# Nanobody mutations at a helix and strand surface of SdhE

The nanobody covers a patch of helices and a short C-terminal strand on its target, the FAD assembly factor SdhE from a Gammaproteobacteria bacterium. All structures and binding changes described here are computed by a model, and none is measured.

Target sequence: MEEDERKARWRSRRGLLELDLILVPFVENCFAGLPERLRRDYLDLLTADDVDAYAWLTSSESAPGRYKRIVDVIKQSVGGDFEKA

Starting nanobody: EVQLLESGGGEVQPGGSLRLSCAASGFTVSGYMMSWYRQAPGKQREWVSTILKEGPIFYAESVKGRFTISRDNAKNTLYLQMSSLRAEDTAVYYCAKYGLIISGGRLLGFYSYWGQGTLVTVKP

Predicted complex (target, then binder):
Amino acid sequence: MEEDERKARWRSRRGLLELDLILVPFVENCFAGLPERLRRDYLDLLTADDVDAYAWLTSSESAPGRYKRIVDVIKQSVGGDFEKA
Amino acid sequence: EVQLLESGGGEVQPGGSLRLSCAASGFTVSGYMMSWYRQAPGKQREWVSTILKEGPIFYAESVKGRFTISRDNAKNTLYLQMSSLRAEDTAVYYCAKYGLIISGGRLLGFYSYWGQGTLVTVKP
């Protein structure tokens, strides 16, 4: 496992459950294939406040410009309109 | 009910090609993140490739340039075109669907569905 991938896996477990439910699957299925710039953007995103990051990823609030690209990519890993329990 | 059925595996010489298919039912493949994984004997399951619902595609470094993920929305099928196959590509290949569980507007959990896999053997 590459160092960047190891950091991403460790740091994506934030303790805010709703945020973890988005970030963990993204790390498992996308992170290792990201271009270097987007990998750095993801690691930078992980330094942001959990509540702010969650608001951006759920579109409750617009992401700041520096995070917009990586947030747009992560949002595409979230499923369709009819998820059922 | 979600189902994923992989097919197209088989034996191939080094340098050969195969196309794997993952026929999906119970959901529309274009609405979800879909992935291929593989597991060689005695090894942990390894991520291979992902296609996101809007079309961005990612590959593991070990397969980049040799494998191509795609989907056919009319057939509701995910594909993995494999070329320049090597002995190290020998594995059972799985497709996976990922989704979130939402109730009452709240995010409650996540799930993944996996097919039963299709065996690819690259002869020495």

Residues are numbered sequentially along each chain, not by an antibody scheme. In the starting complex, nanobody Met33, Ser35, Tyr37, Trp47 and Thr50 surround target Asn29. The CDR2 loop rests on target Gln76 and neighbouring helical residues, CDR1 meets the strand at target Gly79 and Gly80, and CDR3 covers target Leu21, Ile22 and Pro25. Every mutation is in the nanobody, and each mutant is compared with the parent, the best design up to that point.

## I102L

Ile102 in CDR3 only grazes target Glu83. With leucine here, the mutant is predicted to bind more weakly, and the parent is kept. Leu102 brushes target Phe82, and nanobody Lys97 and Tyr111 gain polar contacts with target Asp81. However, nanobody Gly31 loses its backbone hydrogen bond to target Gly80, which may outweigh those gains.

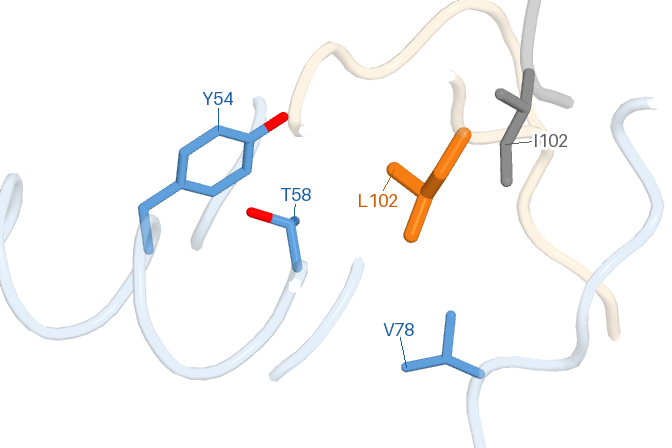
I102L near target Tyr54, Thr58 and Val78, with the parent overlaid on the mutant's pose (old side chain gray, new one orange, target residues blue). The close-ups each come from a single predicted structure, whose polar contacts are dashed; the text follows the consensus of the predictions, so the two can differ.

## G31K, Y98T and F110Y

Gly31 forms a backbone hydrogen bond with target Gly80, Tyr98 rests on target Pro25, and Phe110 lies against target Leu21 and Pro25. The triple mutant is predicted to bind more tightly and becomes the parent.

Lys31 and Thr98 preserve the earlier contacts, while Tyr110 extends to target Val24 and nanobody Met33 now also reaches target Pro25. Fuller coverage of this nonpolar helix face may explain the gain, although no single mutation can be credited.

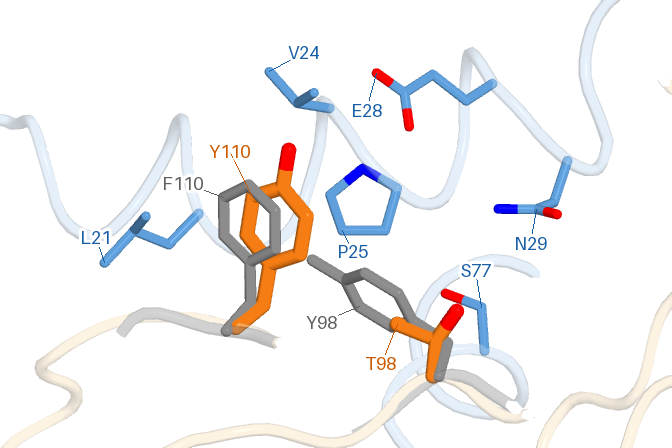
F110Y and Y98T beside target Leu21, Val24, Pro25 and Asn29.

## M33S

Met33 in CDR1 lies among target Pro25, Asn29 and Ser77. The serine mutant is far less likely to bind, by the model, and is set aside. It cannot be placed reliably on the target. Serine is probably too short and polar to fill the space that methionine occupies between the helices.

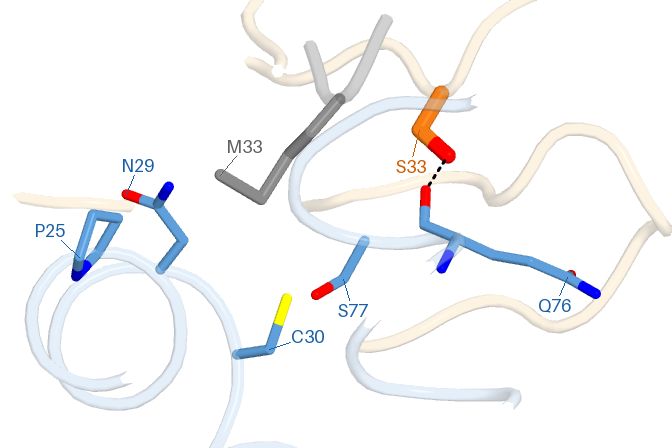
M33S among target Pro25, Asn29 and Ser77.

## Y111L

In the current parent, Tyr111 of CDR3 makes only marginal contact with target Asp81. Predicted affinity is lower with leucine, so tyrosine stays. Leu111 has no consistent partner, and nanobody Tyr32 loses its contact with target Gly80. The ring at position 111 may help indirectly, by supporting the residues that face the strand.

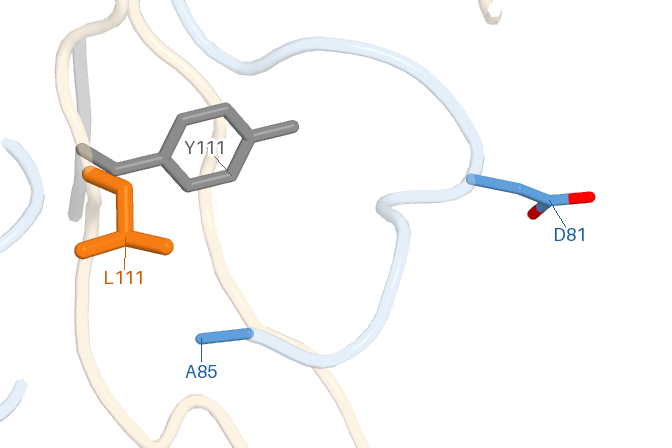
Y111L near target Asp81 and Ala85.

## E54D, F58W and I102L

In CDR2, Glu54 lies against target Gln76 and hydrogen-bonds to it through the nanobody backbone, while Phe58 covers target Cys30, Gly33 and Leu34. Ile102 touches target Phe82. Together the mutations are predicted to impair binding severely, and none is retained.

The model finds no dependable arrangement for the complex. Tryptophan may be too large for the site of Phe58, but I102L is unfavorable alone in the starting design and could also contribute.

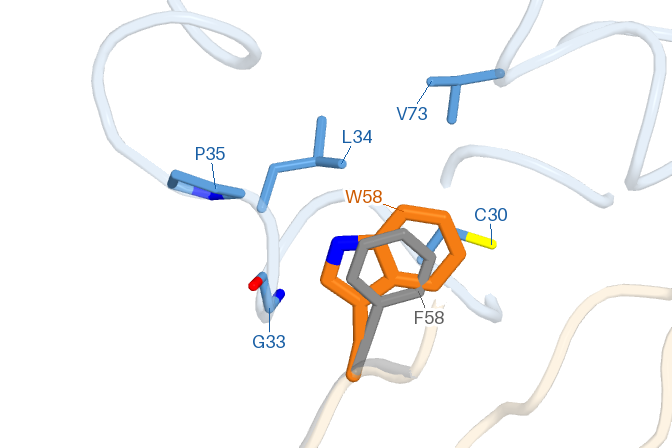
F58W overlaid on the parent's pose, beside target Cys30, Gly33, Leu34 and Val73.

## E54L, T98Y and G99Y

Glu54 contacts target Gln76, Thr98 sits on target Pro25, and Gly99 has no stable partner. Predicted binding is weaker for this combination, and the parent is unchanged.

Leu54 keeps the contacts of glutamate. The restored Tyr98 meets target Asn29 instead of Pro25, Tyr99 skims target Gly79, and nanobody Lys31 gains a salt bridge to target Asp81. Adjacent aromatic rings might strain the base of CDR3, but the contacts offer no clear explanation.

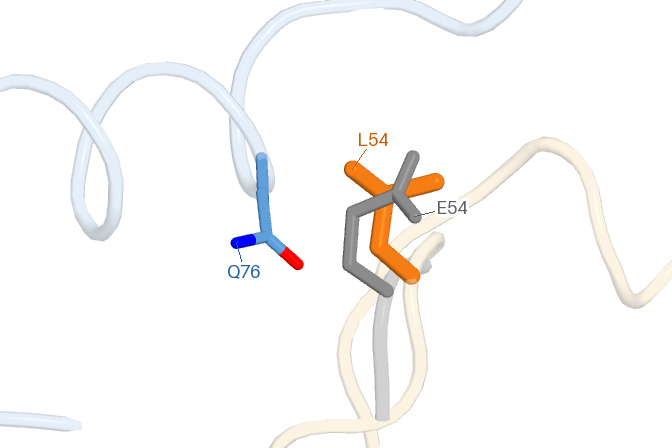
E54L next to target Gln76.

## Y32V

Tyr32 in CDR1 lies over target Gly79 and Gly80. Valine lowers the predicted affinity and is not carried forward. Val32 only just reaches the strand, and nanobody Met33 loses contact with target Pro25. Glycines leave their backbone exposed, and a flat ring probably covers it better than a short, branched side chain.

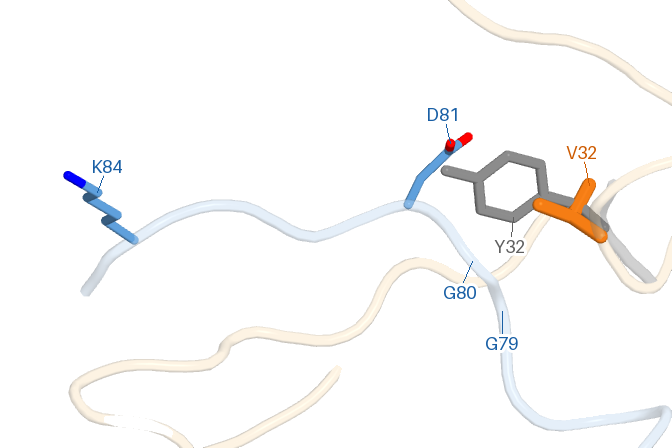
Y32V beside target Gly79, Gly80 and Asp81.

## K31S, M33L and G99H

Lys31 pairs with target Gly80 backbone to backbone, Met33 spans target Pro25, Asn29 and Ser77, and Gly99 makes no lasting contact. By the model, this mutant is much less likely to bind, and the parent stands.

Its position on the target is uncertain. As with M33S, losing the long, flexible methionine is a plausible cause, although the accompanying mutations prevent a firm assignment.

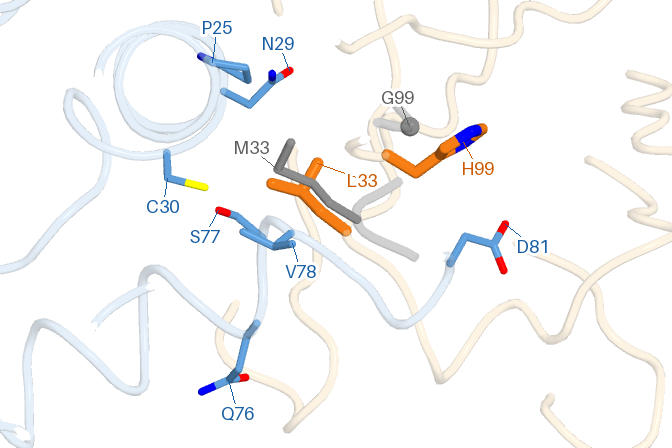
M33L and G99H with target Pro25, Asn29, Ser77 and Asp81.

## R106Y

Arg106 in CDR3 lightly contacts target Glu18. Predicted binding is far weaker with tyrosine, so arginine remains. No trustworthy complex emerges, and so light a contact does not readily explain so large an effect. Arginine's positive charge may help to orient the loop near the acidic Glu18.

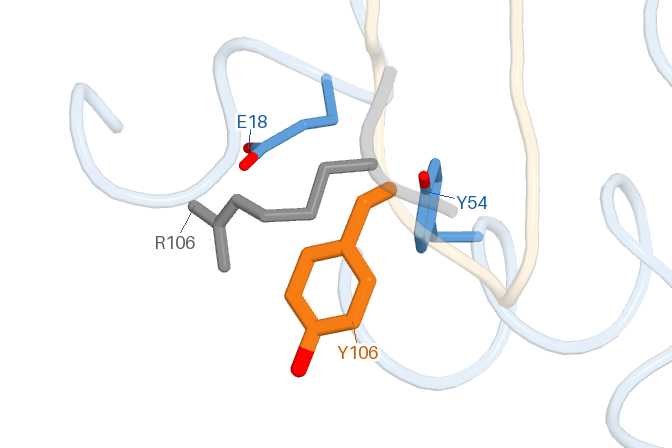
R106Y overlaid on the parent's pose, near target Glu18 and Tyr54.

## S35Q

Ser35 hydrogen-bonds to target Asn29. Glutamine is predicted to impair binding greatly and is dropped. The model does not settle on a bound structure. Although glutamine can also form hydrogen bonds, its extra length probably crowds the closely fitted residues around Asn29.

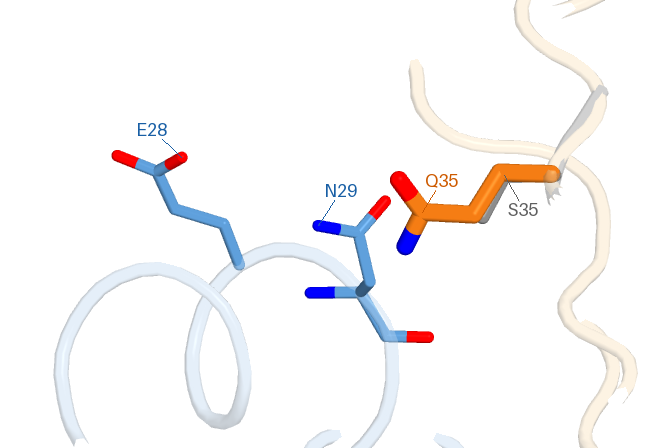
S35Q overlaid on the parent's pose, beside target Glu28 and Asn29.

## K31T, T50H and G109I

The backbone of Lys31 bonds to target Gly80, Thr50 touches target Asn29 and hydrogen-bonds to its backbone, and Gly109 grazes target Leu21. Predicted affinity is much lower for the triple mutant, leaving the parent in place.

Its contacts cannot be assigned with confidence. Histidine may overfill the Asn29 site, or isoleucine may restrict a bend in CDR3 that glycine allows; these effects cannot be separated.

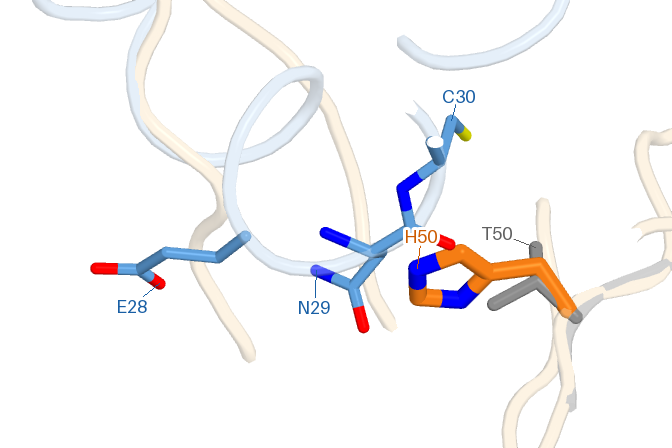
T50H overlaid on the parent's pose, with target Glu28, Asn29 and Cys30.

## L52T

Leu52 in CDR2 rests against target Gln76 and Ser77. With threonine, the nanobody is far less likely to bind, by the model, and leucine is retained. The mutant has no well-defined docking position. A shorter, more polar side chain likely leaves a gap against this helix.

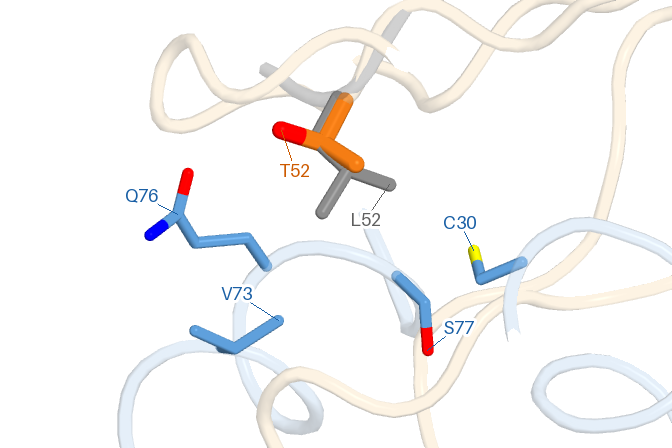
L52T overlaid on the parent's pose, among target Cys30, Val73, Gln76 and Ser77.

## L107Y

Leu107 in CDR3 sits against target Glu18, Leu21 and Ile22. The tyrosine mutant is predicted to bind much more weakly and is discarded. Its modelled interface is too uncertain to interpret, but a long ring with a polar tip may fit poorly on this largely aliphatic patch.

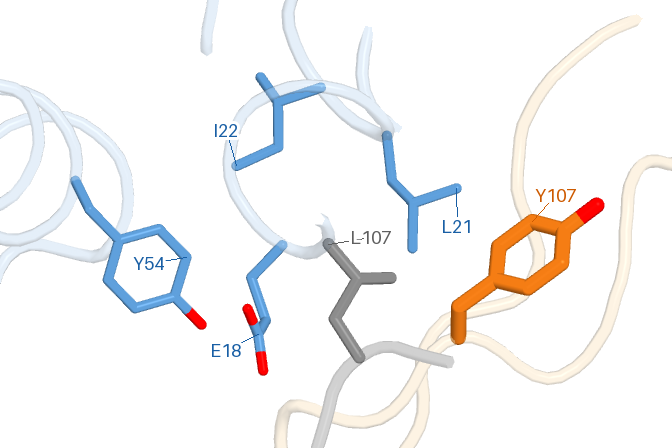
L107Y near target Glu18, Leu21, Ile22 and Tyr54.

## L107I

Leu107, in contact with target Glu18, Leu21 and Ile22, changes to its isomer isoleucine. Predicted affinity is higher, and this mutant becomes the parent. Ile107 keeps those partners and also reaches target Phe82. Taken with L107Y, this suggests that the site suits a compact aliphatic side chain and is sensitive to where it branches.

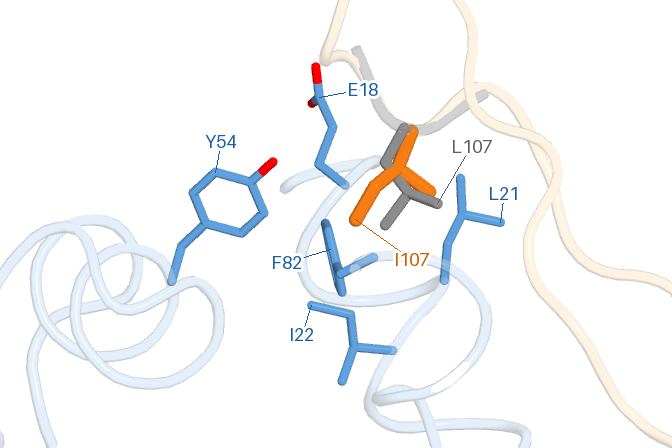
L107I near target Glu18, Leu21, Ile22 and Phe82.

## E54G, G99L and R106L

In this parent, Glu54 contacts target Gln76, Gly99 skims target Asp81, and Arg106 forms a salt bridge with target Glu18. Predicted binding is far weaker after these mutations, and they are not kept.

Gly54 retains the backbone hydrogen bond but has no side chain to lay against Gln76. Leu99 remains peripheral and Leu106 loses the salt bridge, while nanobody Lys53 gains a hydrogen bond to the backbone of target Val78. Loss of arginine is a likely contributor, in line with R106Y, though the other mutations may add to the effect.

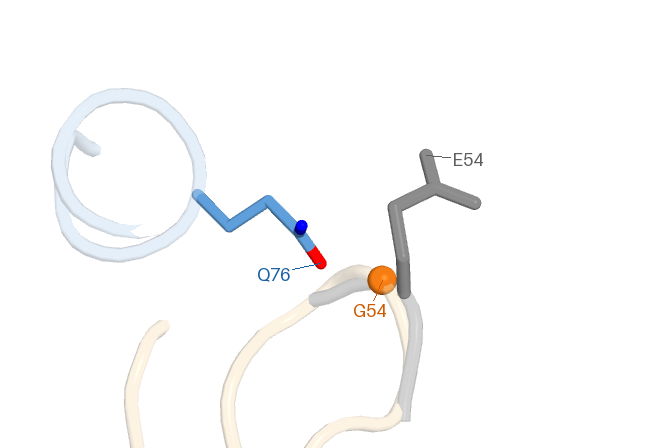
E54G next to target Gln76.

## Y110K

Tyr110 covers target Leu21, Val24 and Pro25. Lysine is predicted to impair binding sharply, so the parent is retained.

Lys110 makes no stable contact, and the nanobody shifts on the target. Its Leu100 and Ile102 find new contacts, but Met33 and Ser35 lose their hold on target Asn29, and Lys31 loses its bond to target Gly80. A charged side chain appears unable to replace a ring on this nonpolar patch, which may help to orient the whole nanobody.

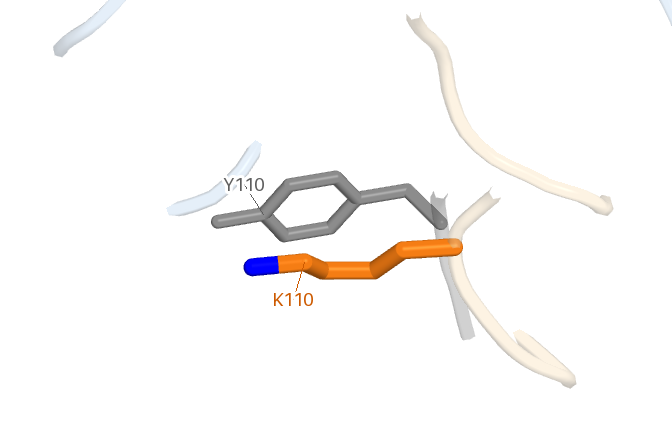
Y110K with the parent overlaid on the mutant's pose and no target residue close enough to draw.

## E54L

Glu54, which lies against target Gln76 and bonds to it through the backbone, now changes to leucine on its own. Predicted affinity is essentially unchanged, and the parent keeps glutamate. Leu54 makes the same contacts, so the negative charge seems unnecessary. This also suggests that the earlier predicted loss with E54L, T98Y and G99Y arises in CDR3.

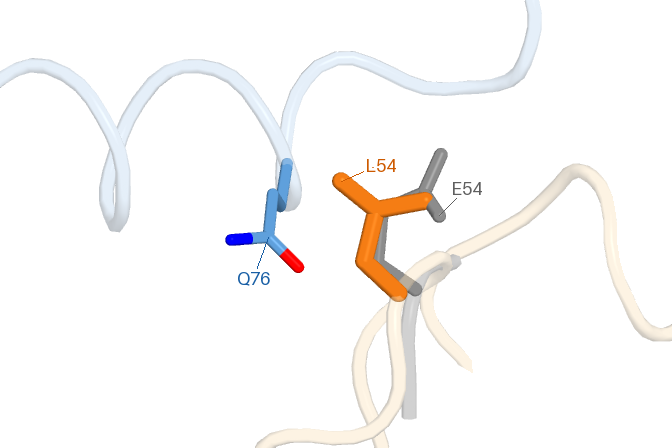
The single mutation E54L beside target Gln76.

## L100H

Leu100 in CDR3 contacts target Val78, Asp81 and Phe82, and its backbone hydrogen-bonds to Asp81. The histidine mutant is predicted to bind more tightly and replaces the parent.

His100 stays against target Val78 but gives up Asp81 and Phe82. Its side chain hydrogen-bonds to the backbones of target Leu21 and Gly79, and its own backbone also pairs with Gly79. Elsewhere, nanobody Thr50, Leu52 and Lys53 gain contacts with target Asn29, Cys30 and Val78, respectively. The imidazole ring probably helps by linking helix and strand through polar groups that leucine's side chain cannot satisfy.

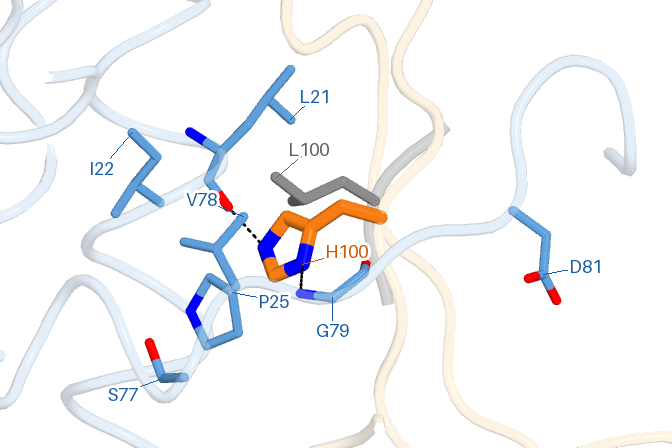
L100H among target Leu21, Val78, Gly79 and Asp81.

## The resulting nanobody

The best design overall carries G31K, Y98T, L100H, L107I and F110Y. Its predicted binding is far stronger than that of the starting nanobody, and its interface is modelled with confidence.

Final nanobody: EVQLLESGGGEVQPGGSLRLSCAASGFTVSKYMMSWYRQAPGKQREWVSTILKEGPIFYAESVKGRFTISRDNAKNTLYLQMSSLRAEDTAVYYCAKTGHIISGGRILGYYSYWGQGTLVTVKP

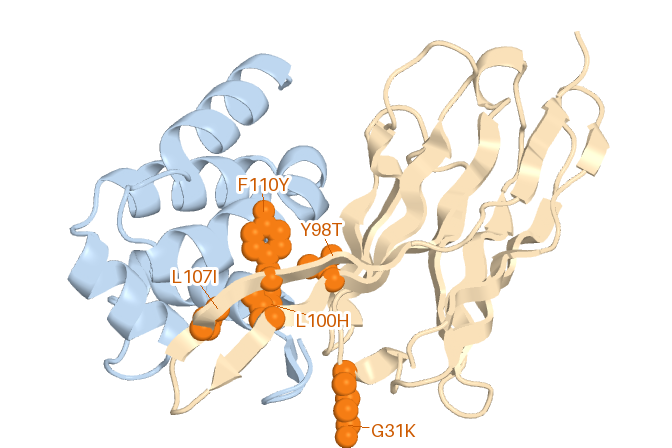
The final complex, with the target in pale blue, the nanobody in pale orange and side chains that differ from the start as orange spheres.

## What the predictions favor on SdhE

The predictions favor a close-fitting enclosure for target Asn29, built from nanobody Met33, the small hydroxyl residues Ser35 and Thr50, and the framework aromatics Tyr37 and Trp47. Alongside it, nanobody Leu52 and Phe58 supply hydrophobic contact around target Cys30. Position 54 accepts either glutamate or leucine against target Gln76, probably because its hydrogen bond uses the backbone.

On the helix bearing target Leu21 and Pro25, the model prefers an aromatic ring at nanobody position 110, isoleucine at 107, and arginine at 106 opposite target Glu18. Along the target's strand, it prefers the flat ring of Tyr32 and a histidine at position 100 that can hydrogen-bond to exposed backbone.

The changes to avoid are added bulk around target Asn29 or at nanobody position 107, shorter side chains at 32, 33 and 52, a positive charge at 110, and removal of Arg106. Even lightly contacting positions call for care, since leucine at either 102 or 111 lowers predicted affinity.